The target is a putative phage protein (possible DNA packaging).

Target sequence: MITLEEVKTYMRIDSEDDDRKLSSLLFSAVSYMKNAVGSGLDSNDELYKLACCMLVCHWYENAGVTGKEDVLPLGINSIVTQLQGKYGGGTSEPREIK

Starting antibody Fv, numbered sequentially along each chain: VH: DVQLQESGPGLVKPSQSLSLTCTVTGYSISSENLQNWIRQFPGNKLEWMGYIFYTGYTDYNPSLKSRISITRDTSKNQFFLQLNSVTTEDTATYYCAILDANLFYWGQGTLVTVSA VL: DIVLTQSPTIMSVSPGEKVTLTCSASSSVGGSFFYWYQQKPGSSPKVWIYSTSNLASGVPARFSGSGSGTSYSLTISSMEAEDAASYFCLQVNSEPWTFGGGTKLELK

Structure prediction before any mutation:
């Protein structure tokens, strides 16, 4: 599983000042990747973890702009395509909701 | 099969603390998720109270920030709500809920009445 | 805070009629973070539509969801008696998470 420490190391952040904001962005990145790749995604996959870091960094640098189009970082679509090929992709089968 | 069950006292006196437990089965709260408390007032208005991240960090509704604490015990697969200095306005049905990507699992709710 | 405003507050609809419930947001909500809930008296809320347009398990195909940005809709193509309930929208795009005030849907 991706940790906050891994994200902060990737971003070269060494303070705790933005930990709440970074944690919220990390969950958004995790959610984006799980929804894009599908239920077969291994949360320990290093390419998945890299994609999460790239997404958090992207959204953090854009100051969490709400209501603007989410322009994805370069390379995210390629990573998603590779992971979809590895894990069966963003399957059309919906996840169960209760 | 994921199940969440709220437990705790159904009656609390004003100025005391409200404490609830969410017991989770069929799902690990150490997974990549958010563990939430949500309440529904008489008249059906819903309010998000706050969550604890799978990383252990918390975020609270500003309306409750000075009174609320959310904690967890991953070894028991439980998470907890504490709401201090309650008034009759805190009378509500309290739900625990887990958000995992786009899947939102809810407990059945427990009514807490704040009355002298 | 993102304020969700649901219109109308109460709607009475004859069997077989098309129903459209709306939810307006005070600022943009990403579609992946937008939910609809159904609640019947005496019961807990049930997730009805997730991520704007995906029906939860067991939800009849006559339901659909659509929208983006600040405008979202729940549609019932043909009203049935069991569809009489309260419907709430929820956004989890930005903290604090917020719910709409609900629309009570009644059968005429």
């Amino acid at each position: 599983m991706i940790t906050l420490e891994e994200v902060k190391t990737y971003m070269r952040i060494d303070s705790e000042d933005d930990d709440r904001k970074l944690s919220s962005l990390l969950f958004s990145a995790v959610s984006y990747m799980k929804n894009a790749v599908g239920s077969g995604l291994d949360s320990n996959d290093e390419l998945y973890k890299l994609a999460c870091c790239m997404l958090v960094c992207h959204w953090y640098e854009n100051a969490g702009v709400t209501g603007k189009e989410d322009v994805l970082p370069l390379g995210i679509n390629s990573i998603v395509t590779q992971l979809q090929g590895k894990y069966g992709g963003g399957t059309s089968e919906p996840r169960e909701i209760k | 099969d994921v199940q969440l069950q709220e437990s705790g006292p159904g009656l609390v006196k004003p100025s005391q603390s409200l404490s609830l437990t969410c017991t989770v089965t069929g799902y690990s709260i150490s997974s990549e998720n958010l563990q939430n408390w949500i309440r529904q007032f008489p008249g059906n208005k819903l309010e998000w109270m706050g969550y604890i991240f799978y990383t252990g960090y918390t975020d609270y509704n500003p309306s409750l920030k000075s009174r609320i604490s959310i904690t967890r015990d991953t070894s028991k697969n439980q998470f907890f709500l504490q709401l201090n200095s309650v008034t009759t306005e805190d009378t509500a049905t309290y739900y625990c809920a887990i958000l995992d990507a786009n899947l939102f699992y809810w407990g059945q709710g427990t009514l807490v009445t704040v009355s002298a | 805070d993102i304020v969700l405003t649901q219109s109308p507050t109460i709607m009475s609809v004859s069997p077989g009629e098309k129903v459209t419930l709306t939810c307006s947001a005070s600022s943009s909500v990403g579609g992946s973070f937008f939910y609809w809930y159904q609640q019947k008296p005496g019961s807990s809320p049930k997730v009805w539509i997730y991520s704007t347009s995906n029906l939860a398990s067991g939800v009849p195909a006559r339901f659909s969801g659509s929208g983006s940005g600040t405008s979202y809709s729940l549609t019932i193509s043909s009203m049935e008696a069991e569809d009489a309930a309260s419907y709430f929208c929820l956004q989890v795009n930005s903290e604090p998470w917020t719910f709409g005030g609900g629309t009570k849907l009644e059968l005429k």

Every structure and binding outcome here is a computational prediction, not a measurement.

State whether light Y50I is favourable or unfavourable for binding.

Prediction: Neither; it looks neutral. Framework Tyr50 only grazes target Pro94, and isoleucine makes no lasting contact. The pose shifts and heavy Asn102 leaves target Asn35, yet the aromatic ring seems dispensable. The starting design remains the best design so far.

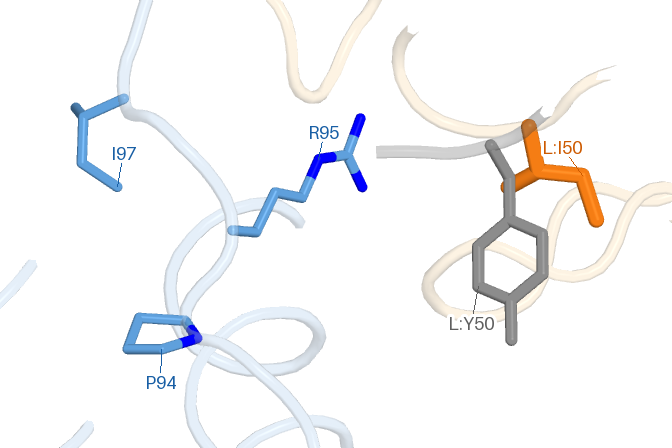
Light Y50I near target Pro94, Arg95 and Ile97, with the old side chain gray, the new one orange and the target's residues blue. Dashes in these pictures mark polar contacts in a single prediction; a bond that most other predictions lack is treated as absent in the text.

Would the binder bind better or worse after light S28T?

Prediction: Neither, it should be similar. In CDR-L1, Ser28 brushes target Thr66 and Gly67, while threonine brushes Gly67 and Asp70. Light Ser32 and Phe33 gain contacts with target Glu69 and Lys68, respectively, without evident benefit. The substitution is not kept.

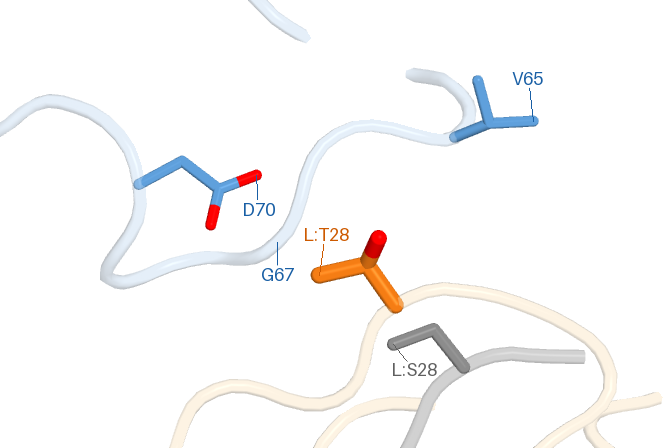
Light S28T near target Val65, Gly67 and Asp70.

Does the variant with heavy E32W, F53L, Y57T and D100E hold onto the target as well as before?

Prediction: No, it holds on far less well. Heavy Glu32 (CDR-H1) and Asp100 (CDR-H3) both form salt bridges with target Lys34. In CDR-H2, Phe53 rests against target Ser23, and Tyr57 lies against target Leu4 and Asp19, hydrogen-bonding to the latter. The variant cannot be placed reliably. Losing a charge and shortening two aromatic side chains could each hurt, but their effects cannot be separated. All four are discarded.

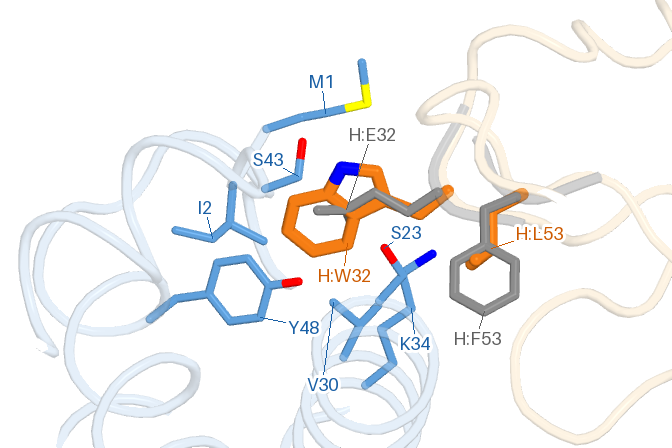
Heavy E32W and F53L, laid onto the earlier pose, near target Met1, Ser23, Val30, Lys34 and Tyr48.

Is heavy Y54R a neutral change as far as binding goes?

Prediction: No, it is strongly detrimental. Tyr54 in CDR-H2 hydrogen-bonds to the backbone of target Ile2, and with arginine no dependable binding mode emerges. Arginine can donate hydrogen bonds too, but a flexible, charged chain probably cannot replace a rigid ring holding a hydroxyl in position. Tyrosine stays.

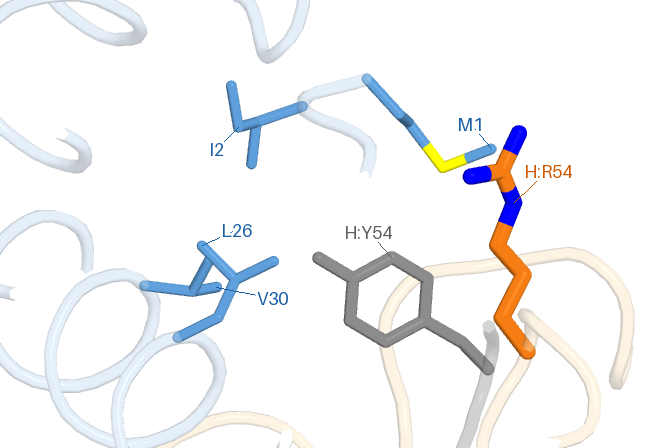
Heavy Y54R, laid onto the earlier pose, near target Met1, Ile2, Leu26 and Val30.

Could you say whether heavy F53Q, Y54I and L103F with light E95L make a favourable change?

Prediction: No, an unfavourable one. The substitutions remove the heavy-chain rings at target Ser23 and Ile2, enlarge heavy Leu103 (CDR-H3) against target Arg95, and remove the group through which light Glu95 (CDR-L3) hydrogen-bonds to target Ser24. The resulting pose is uncertain, so no single loss can be blamed. None is kept.

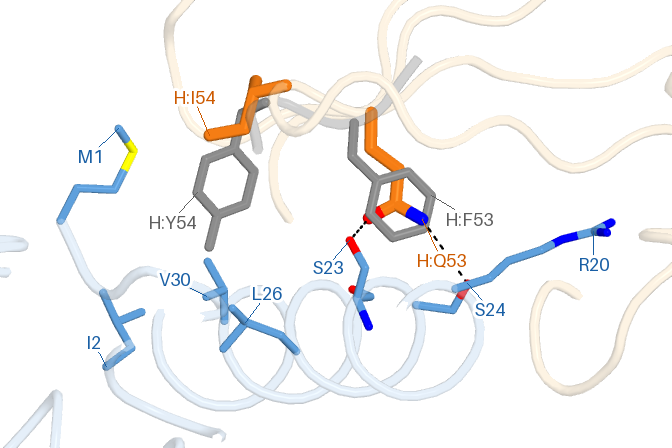
Heavy F53Q and Y54I near target Met1, Ile2, Ser23, Ser24 and Leu26.

State whether heavy L34K, L99R and L103I with light S94Y are favourable or unfavourable for binding.

Prediction: Unfavourable. Heavy Leu34 (CDR-H1) and Leu99 (CDR-H3) both press against target Phe27, heavy Leu103 meets target Arg95, and light Ser94 has no regular partner. The variant has no trustworthy pose. Putting two positive charges into a hydrophobic contact is a plausible cause, though neither is tested alone. The set is dropped.

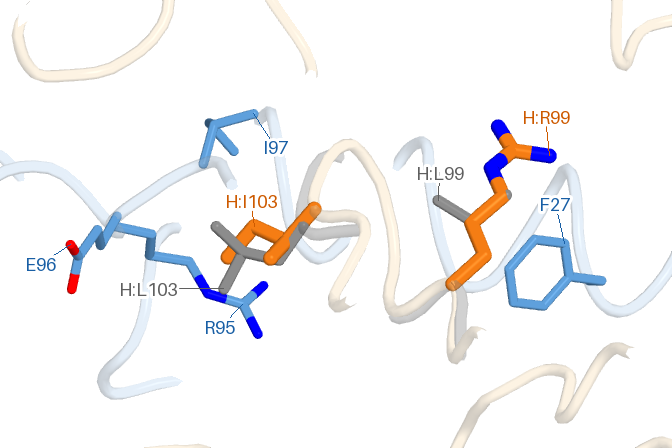
Heavy L103I and L99R near target Phe27, Arg95, Glu96 and Ile97.

Would the binder bind better or worse after light S28E?

Prediction: Neither, it should be similar. Serine's faint contacts with target Thr66 and Gly67 disappear, and glutamate finds no stable partner. As threonine is also tolerated, the position probably lies outside the working interface. Serine stays.

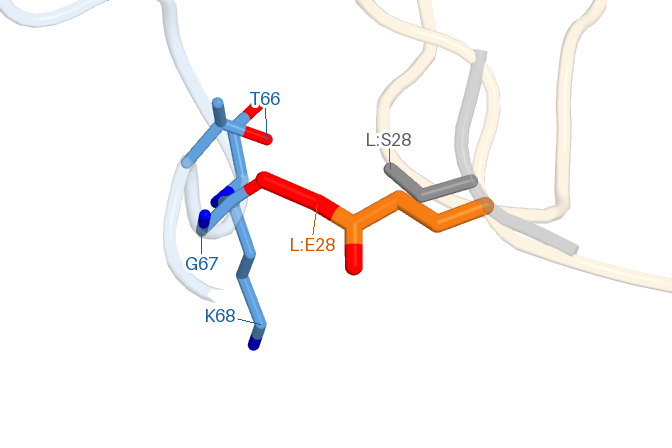
Light S28E near target Thr66, Gly67 and Lys68, with the old binder laid onto the new pose.

Does the heavy Y57R variant hold onto the target as well as before?

Prediction: No, its hold is much weaker. Tyr57 covers target Leu4 and hydrogen-bonds to target Asp19. Arginine might seem a natural partner for that aspartate, but the variant has no convincing pose. The ring's packing probably matters, and nearby target Arg20 may repel a positive charge. Tyrosine stays.

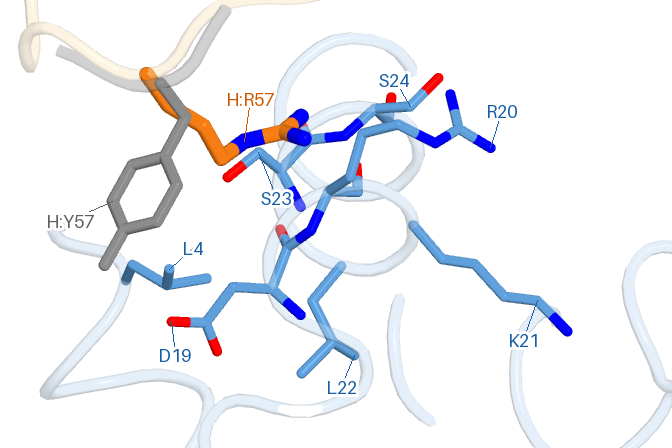
Heavy Y57R, laid onto the earlier pose, near target Leu4, Asp19, Arg20 and Ser23.

Is light Y50H a neutral change for binding?

Prediction: Yes, neutral. Like isoleucine, histidine gives up the slight touch on target Pro94. Light Phe33 and Asn93 pick up contacts with target Lys68, to no apparent advantage. The starting design is still the best design so far.

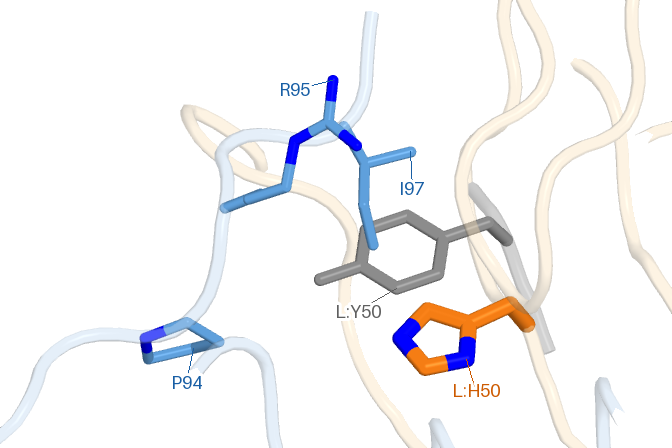
Light Y50H near target Pro94, Arg95 and Ile97.

Could you say whether heavy N102S with light G30E, G31L and F33Q is a favourable change?

Prediction: Yes, favourable. In CDR-H3, Asn102 merely rests against target Asn35, whereas the shorter serine hydrogen-bonds to it. The three CDR-L1 positions have no persistent target contact before or after. The new bond is an attractive explanation, but replacing two glycines could also stiffen the light-chain loop, so credit belongs to the group. All four are carried forward in the new best design so far.

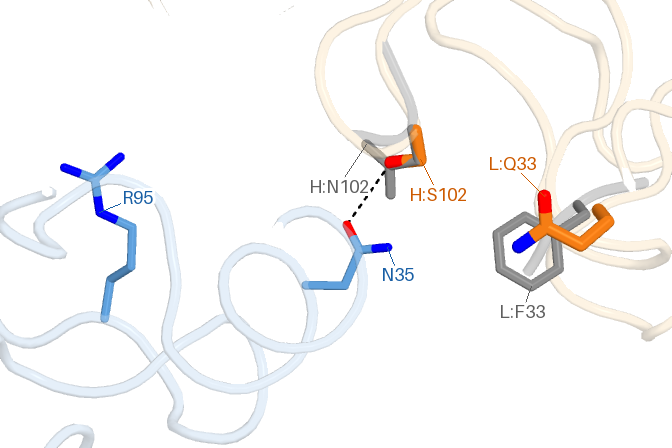
Heavy N102S and light F33Q, with target Asn35 and Arg95.

State whether heavy N33V, D100E and A101P with light E95D are favourable or unfavourable for binding.

Prediction: Very unfavourable. Heavy Asn33 skims target Phe27, heavy Asp100 pairs with target Lys34, and heavy Ala101 fits against target Ser31 and Lys34. Light Glu95 hydrogen-bonds to target Ser24. The variant cannot be positioned with confidence. Both acidic substitutions keep their charge but alter its reach, and proline may distort CDR-H3; the culprit is unresolved. All are dropped.

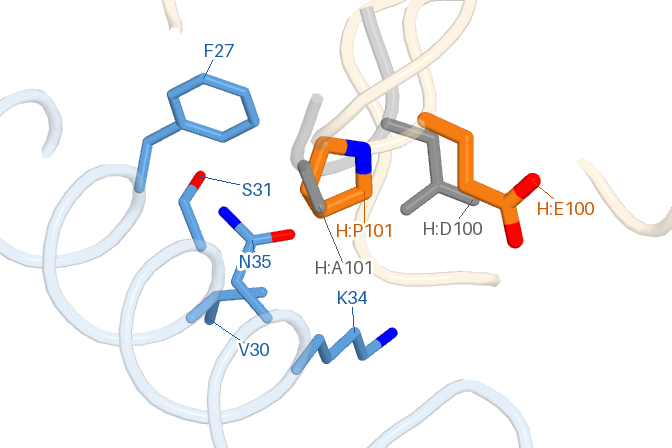
Heavy A101P and D100E near target Phe27, Val30, Ser31, Lys34 and Asn35.

Would the binder bind better or worse after heavy Y51W and L99F with light S28F and E95D?

Prediction: Much worse. Heavy Leu99 sits firmly against target Phe27, but phenylalanine only grazes it. Light Asp95 loses glutamate's hydrogen bond to target Ser24 and just brushes Arg20. Heavy Trp51 trades a faint contact with target Ser24 for one with Ser23, and light Phe28 skims target Thr66. The larger rings seem to add no useful packing, though none is isolated. Nothing is kept.

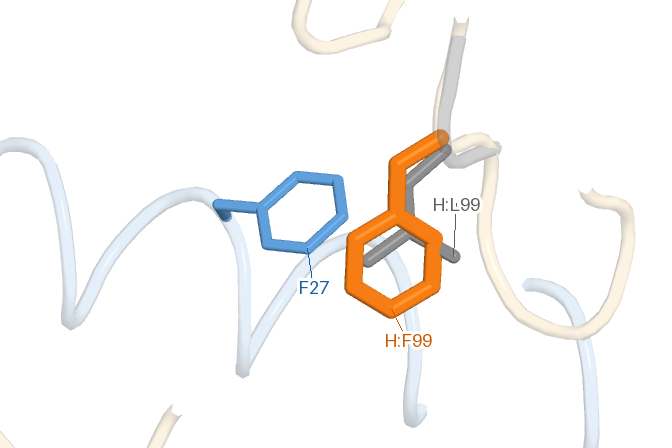
Heavy L99F beside target Phe27.

Does the heavy E32R variant hold onto the target as well as before?

Prediction: No, it holds on far less well. Glu32 nestles among target Met1, Val30, Lys34 and Tyr48, forming a salt bridge and a backbone hydrogen bond with Lys34 and another hydrogen bond with Tyr48. Arginine leaves no reliable pose, probably because reversing the charge turns attraction to Lys34 into repulsion. Glutamate stays.

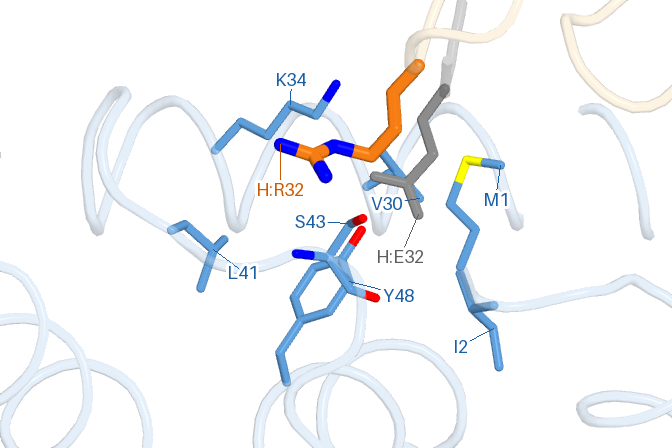
Heavy E32R, laid onto the earlier pose, near target Met1, Val30, Lys34 and Tyr48.

Is heavy F53Y a neutral change as far as binding goes?

Prediction: No, it is beneficial. Phe53 lies against target Ser23, Leu26 and Phe27. Tyrosine keeps Ser23 and Phe27, exchanges Leu26 for Ser24, and hydrogen-bonds to that serine. A ring with a polar tip appears to suit this partly hydrophobic, partly polar helix face. This variant becomes the best design so far.

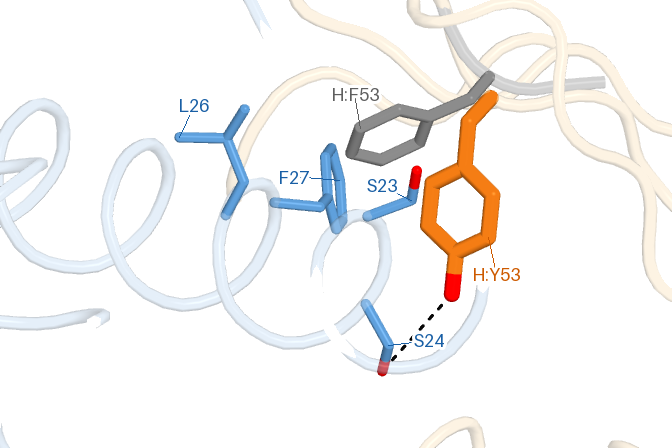
Heavy F53Y against target Ser23, Ser24, Leu26 and Phe27.

Could you say whether heavy S102Y is a favourable change for binding the target?

Prediction: No, unfavourable. Serine's hydrogen bond to target Asn35 gives way to simple packing, and the pose shifts. Tyrosine also has a hydroxyl, but presumably holds it too far from the backbone to make the same bond. Serine stays.

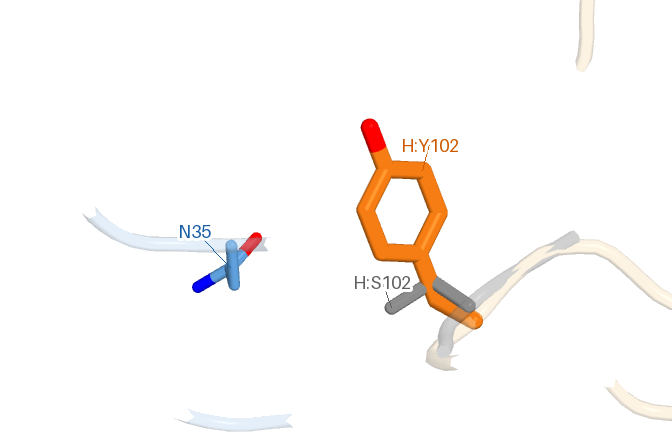
Heavy S102Y beside target Asn35.

State whether heavy S30D is favourable or unfavourable for binding.

Prediction: Favourable. At this CDR-H1 position, serine and aspartate alike make only glancing contact with target Met1, so the contacts do not explain the gain. The substitution joins the best design so far.

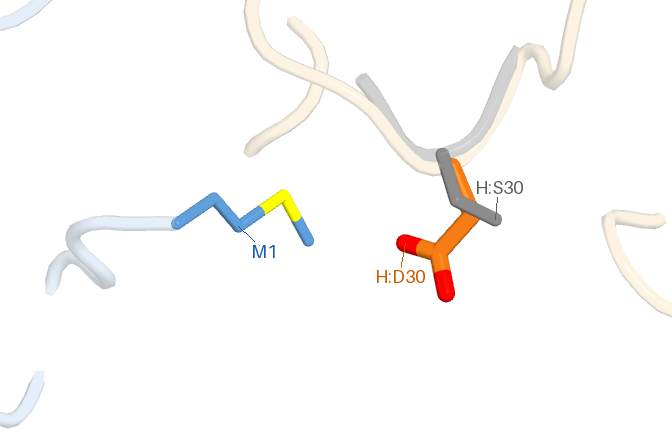
Heavy S30D beside target Met1.

Would the binder bind better or worse after heavy Y54I?

Prediction: Much worse. Tyr54 lies against target Met1 and Leu26 and hydrogen-bonds to the backbone of Ile2; isoleucine maintains none of this. Heavy Glu32 also loses a bond to that backbone, and heavy Tyr53 loses target Ser24, while heavy Tyr57 gains a contact with target Ser23. With arginine also unfavourable here, the tyrosine seems to anchor its neighbours as well as itself. It stays.

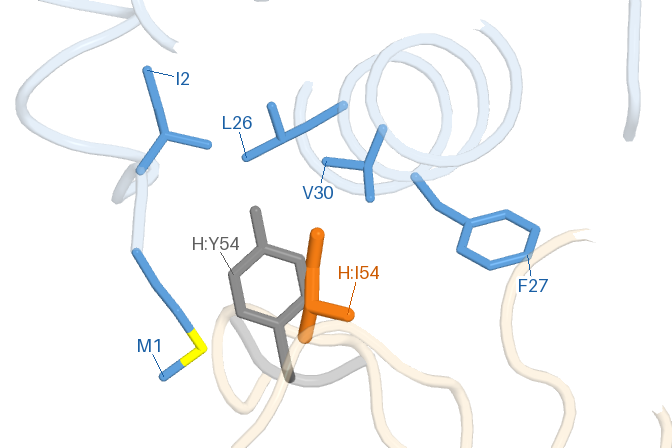
Heavy Y54I near target Met1, Ile2, Leu26, Phe27 and Val30.

Does the light E95D variant hold onto the target as well as before?

Prediction: Yes, about as well. In this design Glu95 no longer has a steady bond to target Ser24, and aspartate finds no partner either. That does not establish that E95D is harmless in the earlier combinations, where there is a bond to lose. The substitution is not kept.

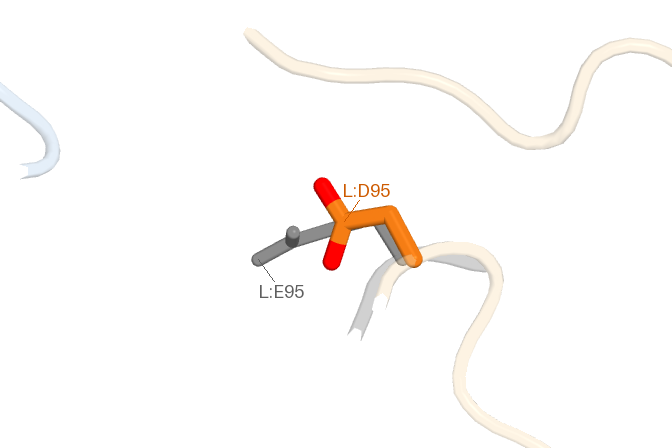
Light E95D, with no target residue close enough to be drawn.

The best design overall carries heavy S30D, F53Y and N102S with light G30E, G31L and F33Q. It is predicted to bind far better than the start, and its interface is modelled with confidence.

Final sequence: VH: DVQLQESGPGLVKPSQSLSLTCTVTGYSIDSENLQNWIRQFPGNKLEWMGYIYYTGYTDYNPSLKSRISITRDTSKNQFFLQLNSVTTEDTATYYCAILDASLFYWGQGTLVTVSA VL: DIVLTQSPTIMSVSPGEKVTLTCSASSSVELSQFYWYQQKPGSSPKVWIYSTSNLASGVPARFSGSGSGTSYSLTISSMEAEDAASYFCLQVNSEPWTFGGGTKLELK

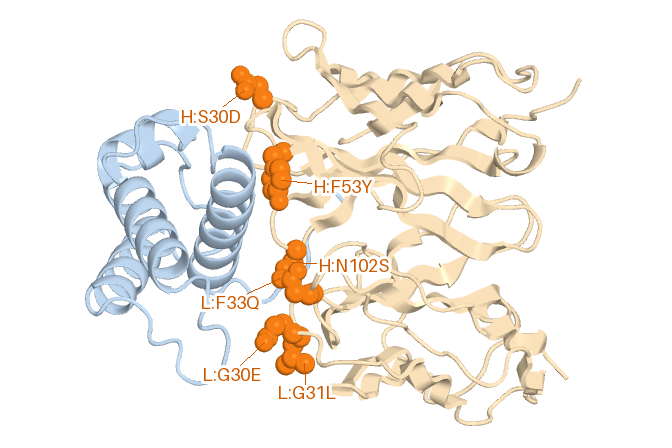
The whole final complex, with the target pale blue, the binder pale orange and the side chains that differ from the start as orange spheres.

The predictions favour an interface carried by the heavy chain, spanning the target's N-terminus and the helical surface from Asp19 to Asn35. They favour three tyrosines in CDR-H2, each combining packing with a hydrogen bond: Tyr53 to target Ser24, Tyr54 to the backbone of target Ile2, and Tyr57 to target Asp19. Heavy Glu32 and Asp100 supply negative charge for target Lys34, as heavy Asp59 does for target Arg20. Heavy Leu34 and Leu99 give target Phe27 aliphatic partners, and a small hydrogen-bonding side chain at heavy 102 suits target Asn35. Aspartate is preferred to serine at heavy 30, for reasons that remain unclear.

The predictions disfavour arginine at heavy 32, 54 or 57, isoleucine at heavy 54 and tyrosine at heavy 102. Charge or extra bulk against target Phe27 is also suspect, although that evidence comes only from combined substitutions. Light 28, 50 and, in the final design, 95 tolerate the single substitutions tried but offer no predicted gain.